Designing a nanobody against a CENP-V/GFA domain-containing protein

The site on this alphaproteobacterial CENP-V/GFA domain-containing protein posed a mixed chemical problem. Hydrophobic side chains on its strands lay among arginines, lysines and glutamates, so a binder had to cover nonpolar surface without stripping water from charges it could not pair. All structures and binding effects described here were predicted by computation, and nothing was measured experimentally.

The target sequence: MKQTGRCYCGDLHYEFTGPVHSQILCHCRECRYLSGGSANASIVIAEESFQWTKGEPKTYQRSDLETPRTRFFCENCGTHICVKSPPRPGMLVLKIGSLDEHSWFKPEAAIYCCDKQEFHVIPEGIKVLDKA

The starting nanobody, a VHH of 120 residues: QVQLQESGGGLVQPGGSLRLSCAASGSIDGFPFLGWYRQDPGKGRELVALISSLGVTYYAGSVKGRFTISRDNAKNTVYLEMSSLKPEDTAVYYCNAATGDEIEYDEEFWGQGTQVTVSS

Predicted structure:
């Protein structure tokens, strides 16, 4: 099944085909910066199943790290689309907020809940991890 | 902390089969990702197979249809069943468990590796 998405302003469009390997809510301190205060809701997909269909993203990597994540976002509107993680080559972490259809999103776990803020609510029935 | 220990590697003829095991020192039930990676001498470590906590699997194109990853949460063990082995599959195979995918300080746990050698 083909899935599509875009940034807020529409300068970037993408598509991917399944499967979805993981569905996660991350509450870590870094994710709060990137999500603007929410848990970061993401899925993991194979990089080969993903392609940009309009525009080219800007990238960001922390300069103080040996093997930083590469974060892909819209230069114009700032929408954070996906992350390439060095430990998992060939995989992309896709932010669900940019998907055209995301009602199927069902997180399997909430991670880094040691950093979870009191006003966040974790869906019932999913695993809750402090860090691991 | 979890510690991972691989076993089951060895020397095998082309076309043969091996089963790799990765025993964890603690519960693997909570890890979103468990996987097998391999490394040729002089090359970087490459992803071979992943299995999520939901049982969804991913395989590198070079092994798809020949390798099967599975997990037994009750035994805290991850397996890689390898069949139709080729000389190209010769590598050190590493088991991996990871907690996350976005933060720069994600905890990852690696085993020491087990050698697989496919004689030509």
């Amino acid at each position: 099944m083909k899935q599509t998405g875009r940034c807020y302003c529409g300068d970037l469009h993408y598509e991917f085909t399944g499967p979805v390997h993981s569905q996660i809510l991350c509450h870590c301190r870094e994710c709060r910066y990137l999500s603007g205060g929410s848990a970061n809701a993401s899925i993991v997909i194979a990089e080969e199943s993903f392609q940009w269909t309009k525009g080219e993203p800007k990238t960001y990597q922390r300069s103080d790290l040996e093997t930083p994540r590469t974060r892909f976002f819209c230069e114009n509107c700032g929408t954070h689309i996906c992350v390439k993680s060095p430990p998992r080559p060939g995989m992309l972490v896709l932010k669900i907020g940019s998907l055209d259809e995301h009602s199927w999103f069902k997180p399997e776990a909430a991670i880094y809940c040691c950093d979870k803020q009191e006003f966040h609510v974790i869906p019932e029935g999913i695993k809750v991890l402090d860090k691991a | 902390q979890v510690q991972l220990q691989e076993s089951g590697g060895g020397l095998v003829q082309p076309g043969g089969s091996l089963r790799l095991s990765c025993a964890a020192s603690g519960s693997i039930d909570g890890f979103p990702f468990l996987g097998w990676y391999r490394q040729d001498p002089g090359k970087g470590r490459e992803l071979v197979a992943l299995i999520s906590s939901l049982g969804v699997t991913y395989y590198a194109g070079s092994v798809k249809g020949r390798f099967t990853i599975s997990r037994d949460n009750a035994k805290n063990t991850v397996y890689l069943e390898m069949s139709s082995l080729k000389p190209e599959d010769t590598a050190v195979y590493y088991c991996n468990a990871a907690t996350g995918d976005e933060i720069e300080y994600d905890e990852e746990f690696w085993g020491q590796g087990t050698q697989v050698t496919v004689s030509s």

Numbering ran sequentially along each chain, not by an antibody scheme. In each round, a script made replacements in the running best, which at first was the starting design.

Round 1 tried Gly100Arg in CDR3. The starting design had no reliable modelled pose, so the glycine had no contacts to assign. The predicted effect on affinity was detrimental. The variant could not be placed reliably either, leaving no contacts to explain the loss.

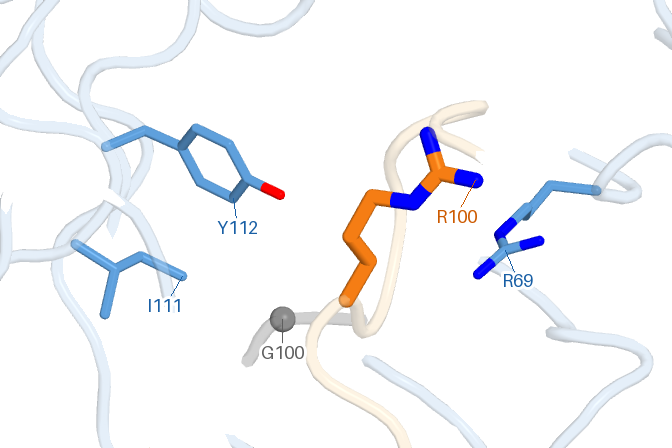
Gly100Arg with target Arg69, Ile111 and Tyr112, showing the old side chain in gray, the new one in orange and target residues in blue. Dashes in these pictures mark polar contacts in a single prediction; a bond that most other predictions lack is treated as absent in the text.

Round 2 tried Asp101Ile at the next CDR3 position, whose partners were also unknown. The variant's computed affinity roughly matched that of the running best. Trading a charge for a hydrophobic group left the pose unresolved, and the replacement was not kept.

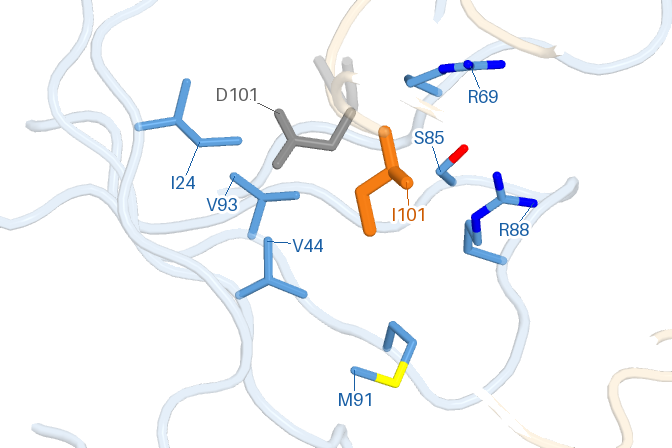
Asp101Ile with target residues including Ile24, Val44, Arg88 and Val93.

Round 3 tried Pro32Trp + Tyr58His, in CDR1 and CDR2, again with no known contacts for the old residues. This binder was expected to bind about as avidly as the running best. Its placement remained uncertain, and the starting design stayed.

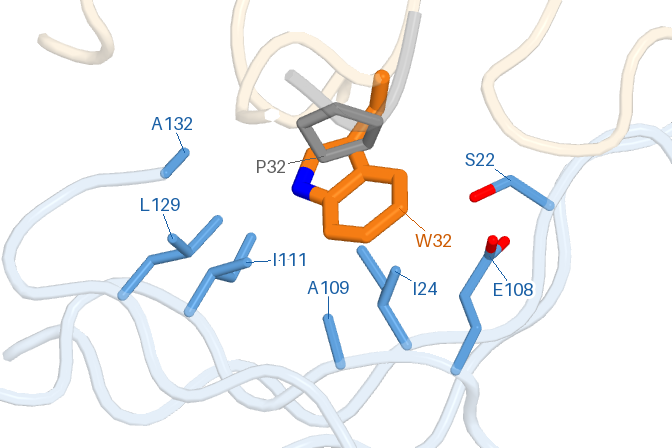
Pro32Trp with target residues including Ser22, Ile24, Ile111 and Leu129.

Round 4 tried Gly30Asn, at a CDR1 glycine with no assignable partner. The predicted effect on affinity was beneficial, and this became the running best. The nanobody now had a credible pose, with Asn30 resting against target Leu129. That contact may have helped, as may the reduced loop flexibility that usually comes with replacing glycine.

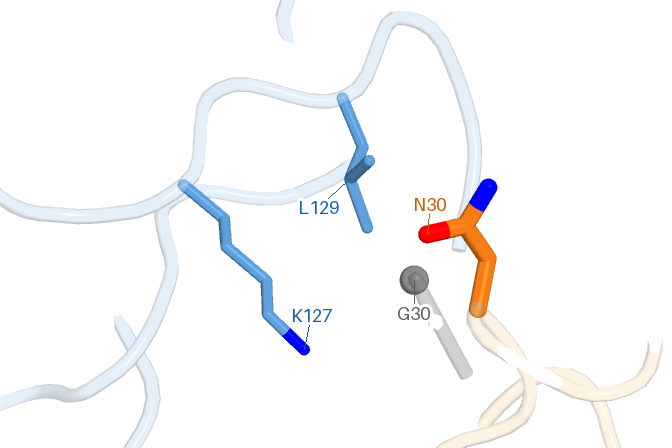
Gly30Asn with target Lys127 and Leu129.

Round 5 tried Gly100Trp, where the glycine backbone now formed a hydrogen bond with target Arg88. The variant's modelled affinity was about level with the running best, so glycine stayed. The tryptophan hydrogen-bonded to target Ser22 and lay against Ile24, Glu108, Ala109, Ile111 and Leu129. Its neighbors changed partners too: binder Asp101 gained a salt bridge to target Arg69, while binder Glu102 and Glu104 lost backbone hydrogen bonds to target Arg71 and Glu30, respectively. The added packing was probably offset by disturbance along the loop.

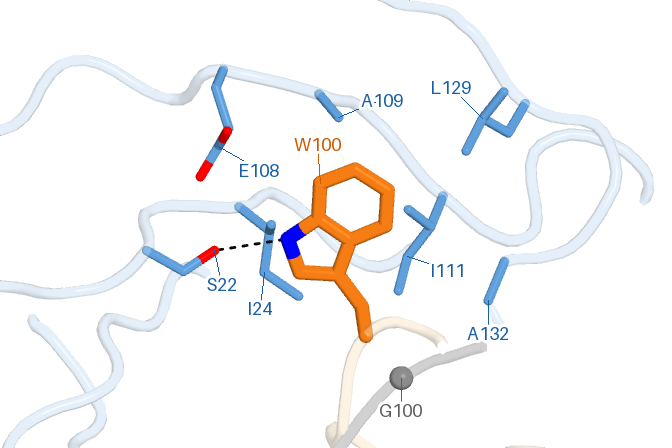
Gly100Trp with target residues including Ser22, Ile24, Ile111 and Leu129.

Round 6 tried Phe33Leu + Val56His. Phe33 in CDR1 had sat against target Ser22, Val44 and Arg88, and Val56 in CDR2 against target His21. The binder was expected to bind less avidly than the running best. No dependable pose remained. Losing the aromatic ring or crowding target His21 could have been responsible, but the two were not separated.

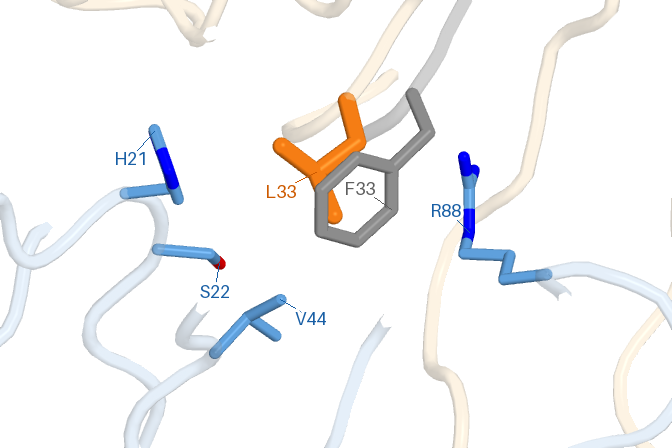
Phe33Leu with target His21, Ser22, Val44 and Arg88.

Round 7 tried Tyr105Ile + Asp106Val in CDR3. Tyr105 had leaned on target Tyr112, while Asp106 had hydrogen-bonded to that tyrosine and formed a salt bridge with target Arg69. The predicted effect on affinity was strongly detrimental. The complex became uncertain. Valine could supply neither of the aspartate's polar interactions, a plausible cause, although the missing ring at position 105 may also have mattered.

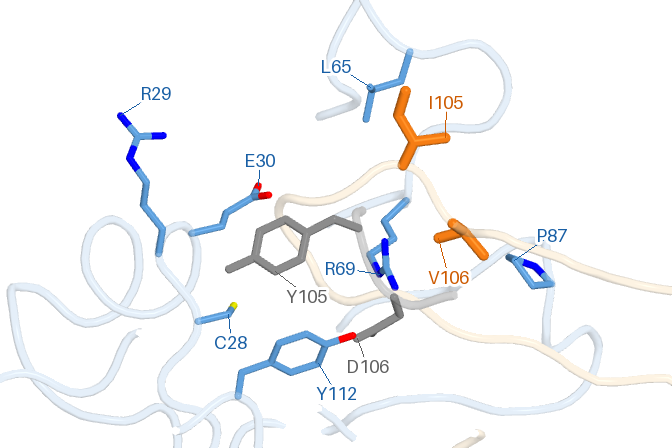
Tyr105Ile + Asp106Val with target residues including Cys28, Arg69 and Tyr112.

Round 8 tried Ser53Lys, at a CDR2 serine hydrogen-bonded to target Glu108. The variant's computed affinity decreased relative to the running best, and it had no trustworthy pose. A lysine near a glutamate looked complementary on paper, but the long chain probably could not reproduce the geometry of a short hydroxyl contact.

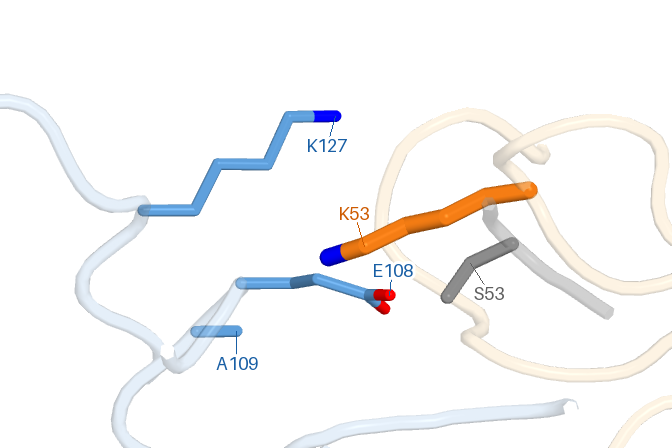
Ser53Lys with target Glu108, Ala109 and Lys127.

Round 9 tried Leu54Val + Ile103Asp. Leu54 in CDR2 had touched target Ser22 and Glu108. Ile103 in CDR3 had contacted target Cys28, Glu30 and Tyr112, with a backbone hydrogen bond to Arg69. This binder was expected to bind far less avidly than the running best. It could not be positioned reliably. Repulsion between the new aspartate and target Glu30 was a reasonable suspect, though shortening Leu54 may have cost packing as well.

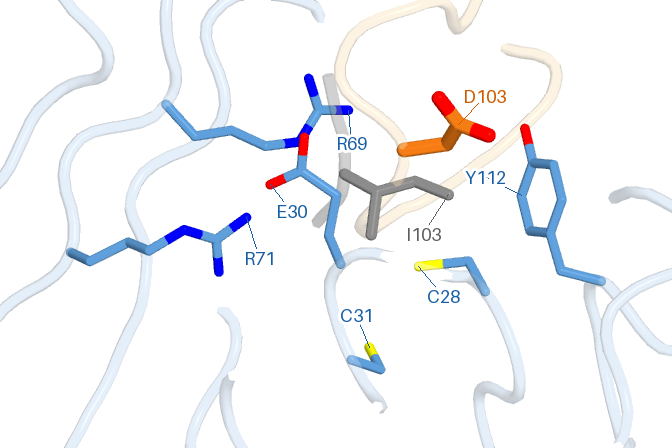
Ile103Asp with target residues including Cys28, Glu30, Arg69 and Tyr112.

Round 10 tried Leu54Ile + Glu102Asp. Leu54 still lay against target Ser22 and Glu108. Glu102 in CDR3 had hydrogen-bonded to target Asn40 and Ser42, touched Val93, paired with Lys95 and made a backbone hydrogen bond to Arg71. The predicted effect on affinity was detrimental. Although both replacements were conservative, the pose was no longer dependable. Aspartate may have been too short to reach the glutamate's partners, or a beta-branched residue may have fitted poorly at position 54.

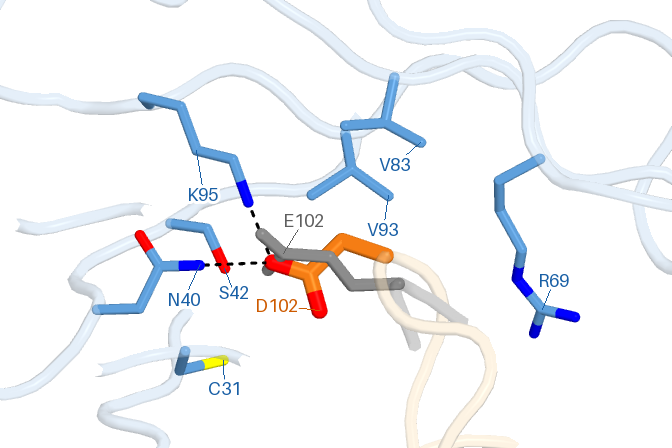
Glu102Asp with target residues including Asn40, Ser42, Val93 and Lys95.

Round 11 tried Tyr58Pro + Gly100Leu. Tyr58 had covered target Ala46 and Met91, and Gly100 had its backbone bond to target Arg88. The variant's modelled affinity fell far below that of the running best, with no clear placement. Proline may have distorted the CDR2 backbone. Since position 100 had tolerated tryptophan, leucine's size alone was a weak explanation, but that replacement could not be cleared.

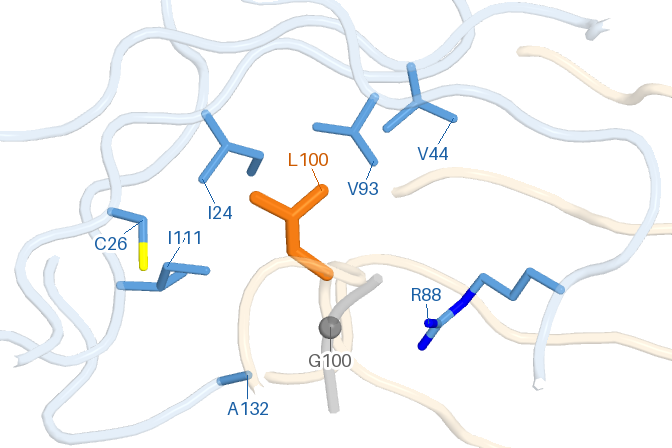
Gly100Leu with target residues including Ile24, Val44, Arg88 and Ile111.

Round 12 tried Ile103Ser, at the isoleucine lying against target Cys28, Glu30 and Tyr112. The binder was expected to bind far more avidly than the running best, and Ser103 was carried forward with Asn30. The serine hydrogen-bonded to target Glu30 and kept the backbone bond to Arg69. Nearby, binder Thr99 gained a hydrogen bond to target Tyr112. Binder Asp101 gained contact with target Val44 and a backbone bond to Arg88, while giving up its salt bridge and packing with Arg88 and a hydrogen bond to Ser85. A small hydrogen-bond donor probably suited target Glu30 better than either a hydrocarbon or another acid, and may have let the loop settle.

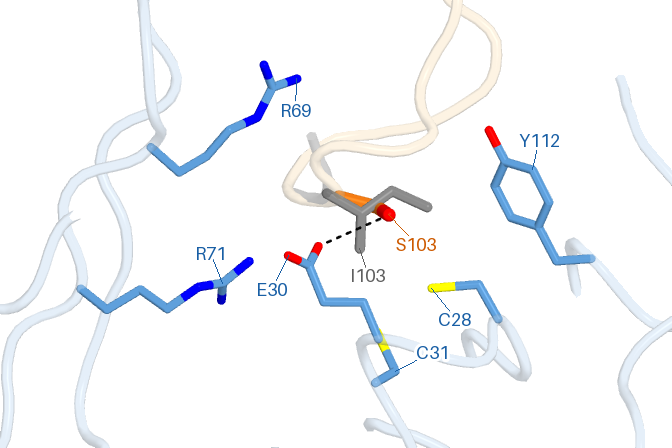
Ile103Ser with target residues including Cys28, Glu30, Arg69 and Tyr112.

Round 13 tried Glu107Thr, at a CDR3 glutamate that lay against target Lys131 in a salt bridge. The predicted effect on affinity was strongly detrimental. The threonine only grazed target Tyr112. Binder Glu102 gained a hydrogen bond to target Ser42, but binder Thr99 lost its bond to target Tyr112, and binder Asp101 lost its contact with target Val44 and its backbone bond to Ser85. The salt bridge had perhaps helped hold the wider loop in place.

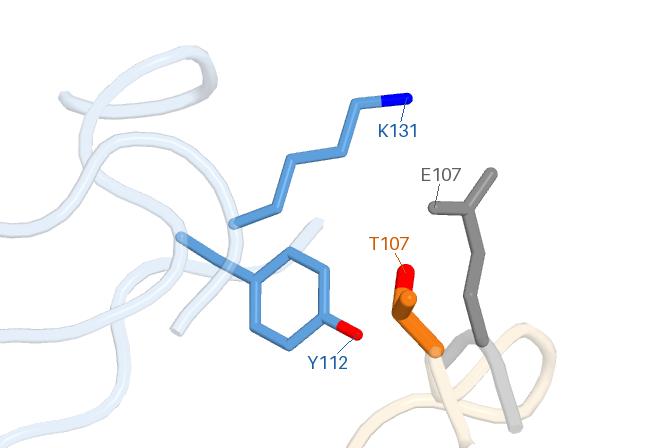
Glu107Thr with target Tyr112 and Lys131.

Round 14 tried Tyr58Leu, where the tyrosine now rested on target Met91. The variant's computed affinity dropped sharply relative to the running best, and its pose became unreliable. Hydrophobicity alone was apparently insufficient, perhaps because a flat ring met the methionine better than a branched chain did.

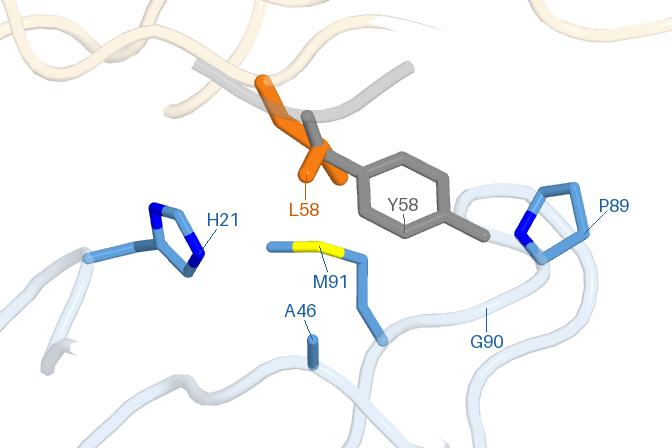
Tyr58Leu with target residues including His21, Ala46 and Met91.

Round 15 tried Asn30Gln + Phe33Leu in CDR1. Asn30 had touched target Leu129, and Phe33 had contacted target His21, Ser22, Val44 and Arg88. This binder was expected to bind less avidly than the running best. Gln30 merely brushed target Lys127 and Leu129, while Leu33 exchanged target Arg88 for Met91 and kept the other partners. Contacts shifted elsewhere too: binder Tyr58 gained a hydrogen bond to target Glu48, but framework Tyr37 lost one to the backbone of target Pro87, and binder Leu50 came off target Arg88. Looser packing around either Leu129 or Arg88 could have explained the loss.

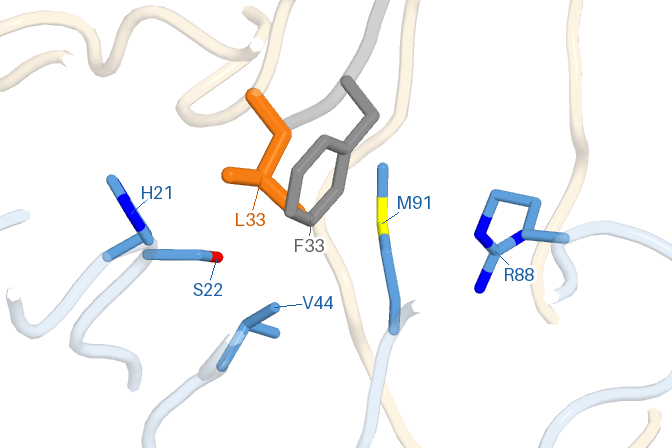
Phe33Leu with target His21, Ser22, Val44, Arg88 and Met91.

Round 16 tried Ser52Val, at a CDR2 serine that touched target His21 and hydrogen-bonded to its backbone. The predicted effect on affinity was strongly detrimental. No convincing pose survived, probably because valine removed the hydroxyl and added bulk close to the target's main chain.

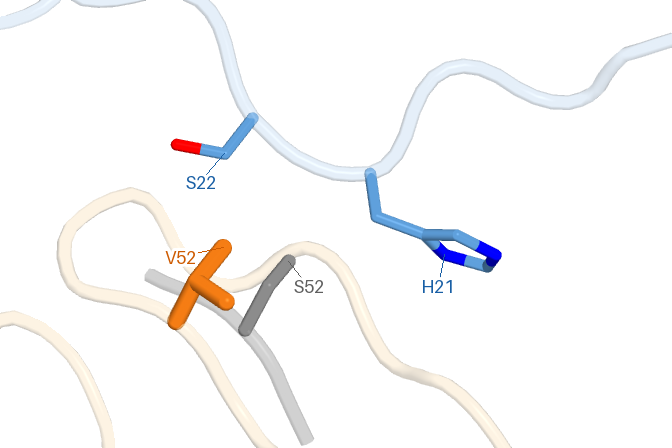
Ser52Val with target His21 and Ser22.

Round 17 tried Tyr58His + Asp101Ile. Tyr58 had rested on target Met91, and Asp101 on target Val44 and Val93, with backbone hydrogen bonds to Ser85 and Arg88. The variant's modelled affinity increased relative to the running best, and both replacements were kept. His58 preserved a ring against target Met91, while Ile101 retained the aspartate's contacts and added target Ile24. A hydrocarbon plausibly suited that nonpolar patch better than a charge, but neither replacement was isolated in this background. Both had appeared without benefit in rounds 2 and 3, suggesting that their value depended on the rest of the binder.

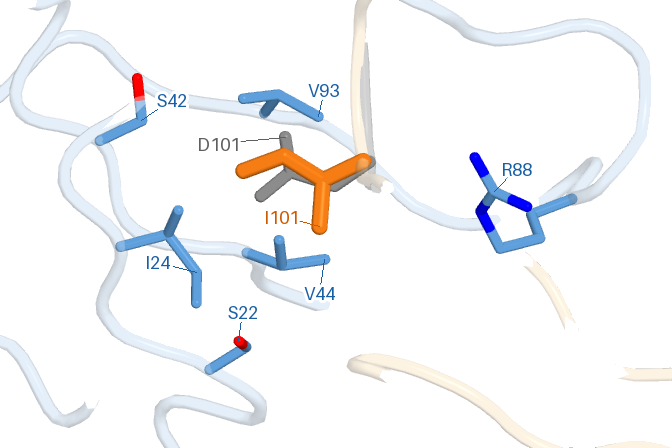
Asp101Ile with target residues including Ile24, Val44, Arg88 and Val93.

The overall best design carried Gly30Asn + Tyr58His + Asp101Ile + Ile103Ser. It had a confidently modelled interface and was predicted to bind far better than the start.

Its sequence: QVQLQESGGGLVQPGGSLRLSCAASGSIDNFPFLGWYRQDPGKGRELVALISSLGVTHYAGSVKGRFTISRDNAKNTVYLEMSSLKPEDTAVYYCNAATGIESEYDEEFWGQGTQVTVSS

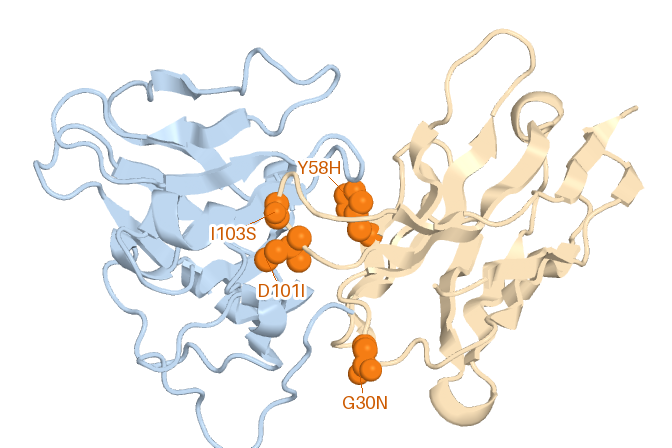
The whole final complex, with the target in pale blue, the binder in pale orange and side chains that differ from the start as orange spheres.

The predictions favored a CDR3 that matched the target's chemistry position by position. That meant a hydrophobic residue at 101 against target Ile24, Val44 and Val93, a glutamate at 102 reaching target Arg71 and Lys95, and a small hydroxyl at 103 for target Glu30. Acids at binder positions 104, 106 and 108 paired with target Arg69 or Arg88. Binder Glu107 was also worth keeping, although its salt bridge did not appear in the final model. Outside CDR3, the favored binder had asparagine at 30, phenylalanine at 33, hydrogen-bonding serines at 52 and 53, leucine at 54 and an aromatic ring at 58.

The predictions argued against enlarging those serines, putting arginine at 100 or losing the ring at 58. With less certainty, since the replacements came in pairs, they also disfavored leucine at 33, beta-branching at 54, a shorter acid at 102, an acid at 103 and aliphatic residues at 105 and 106.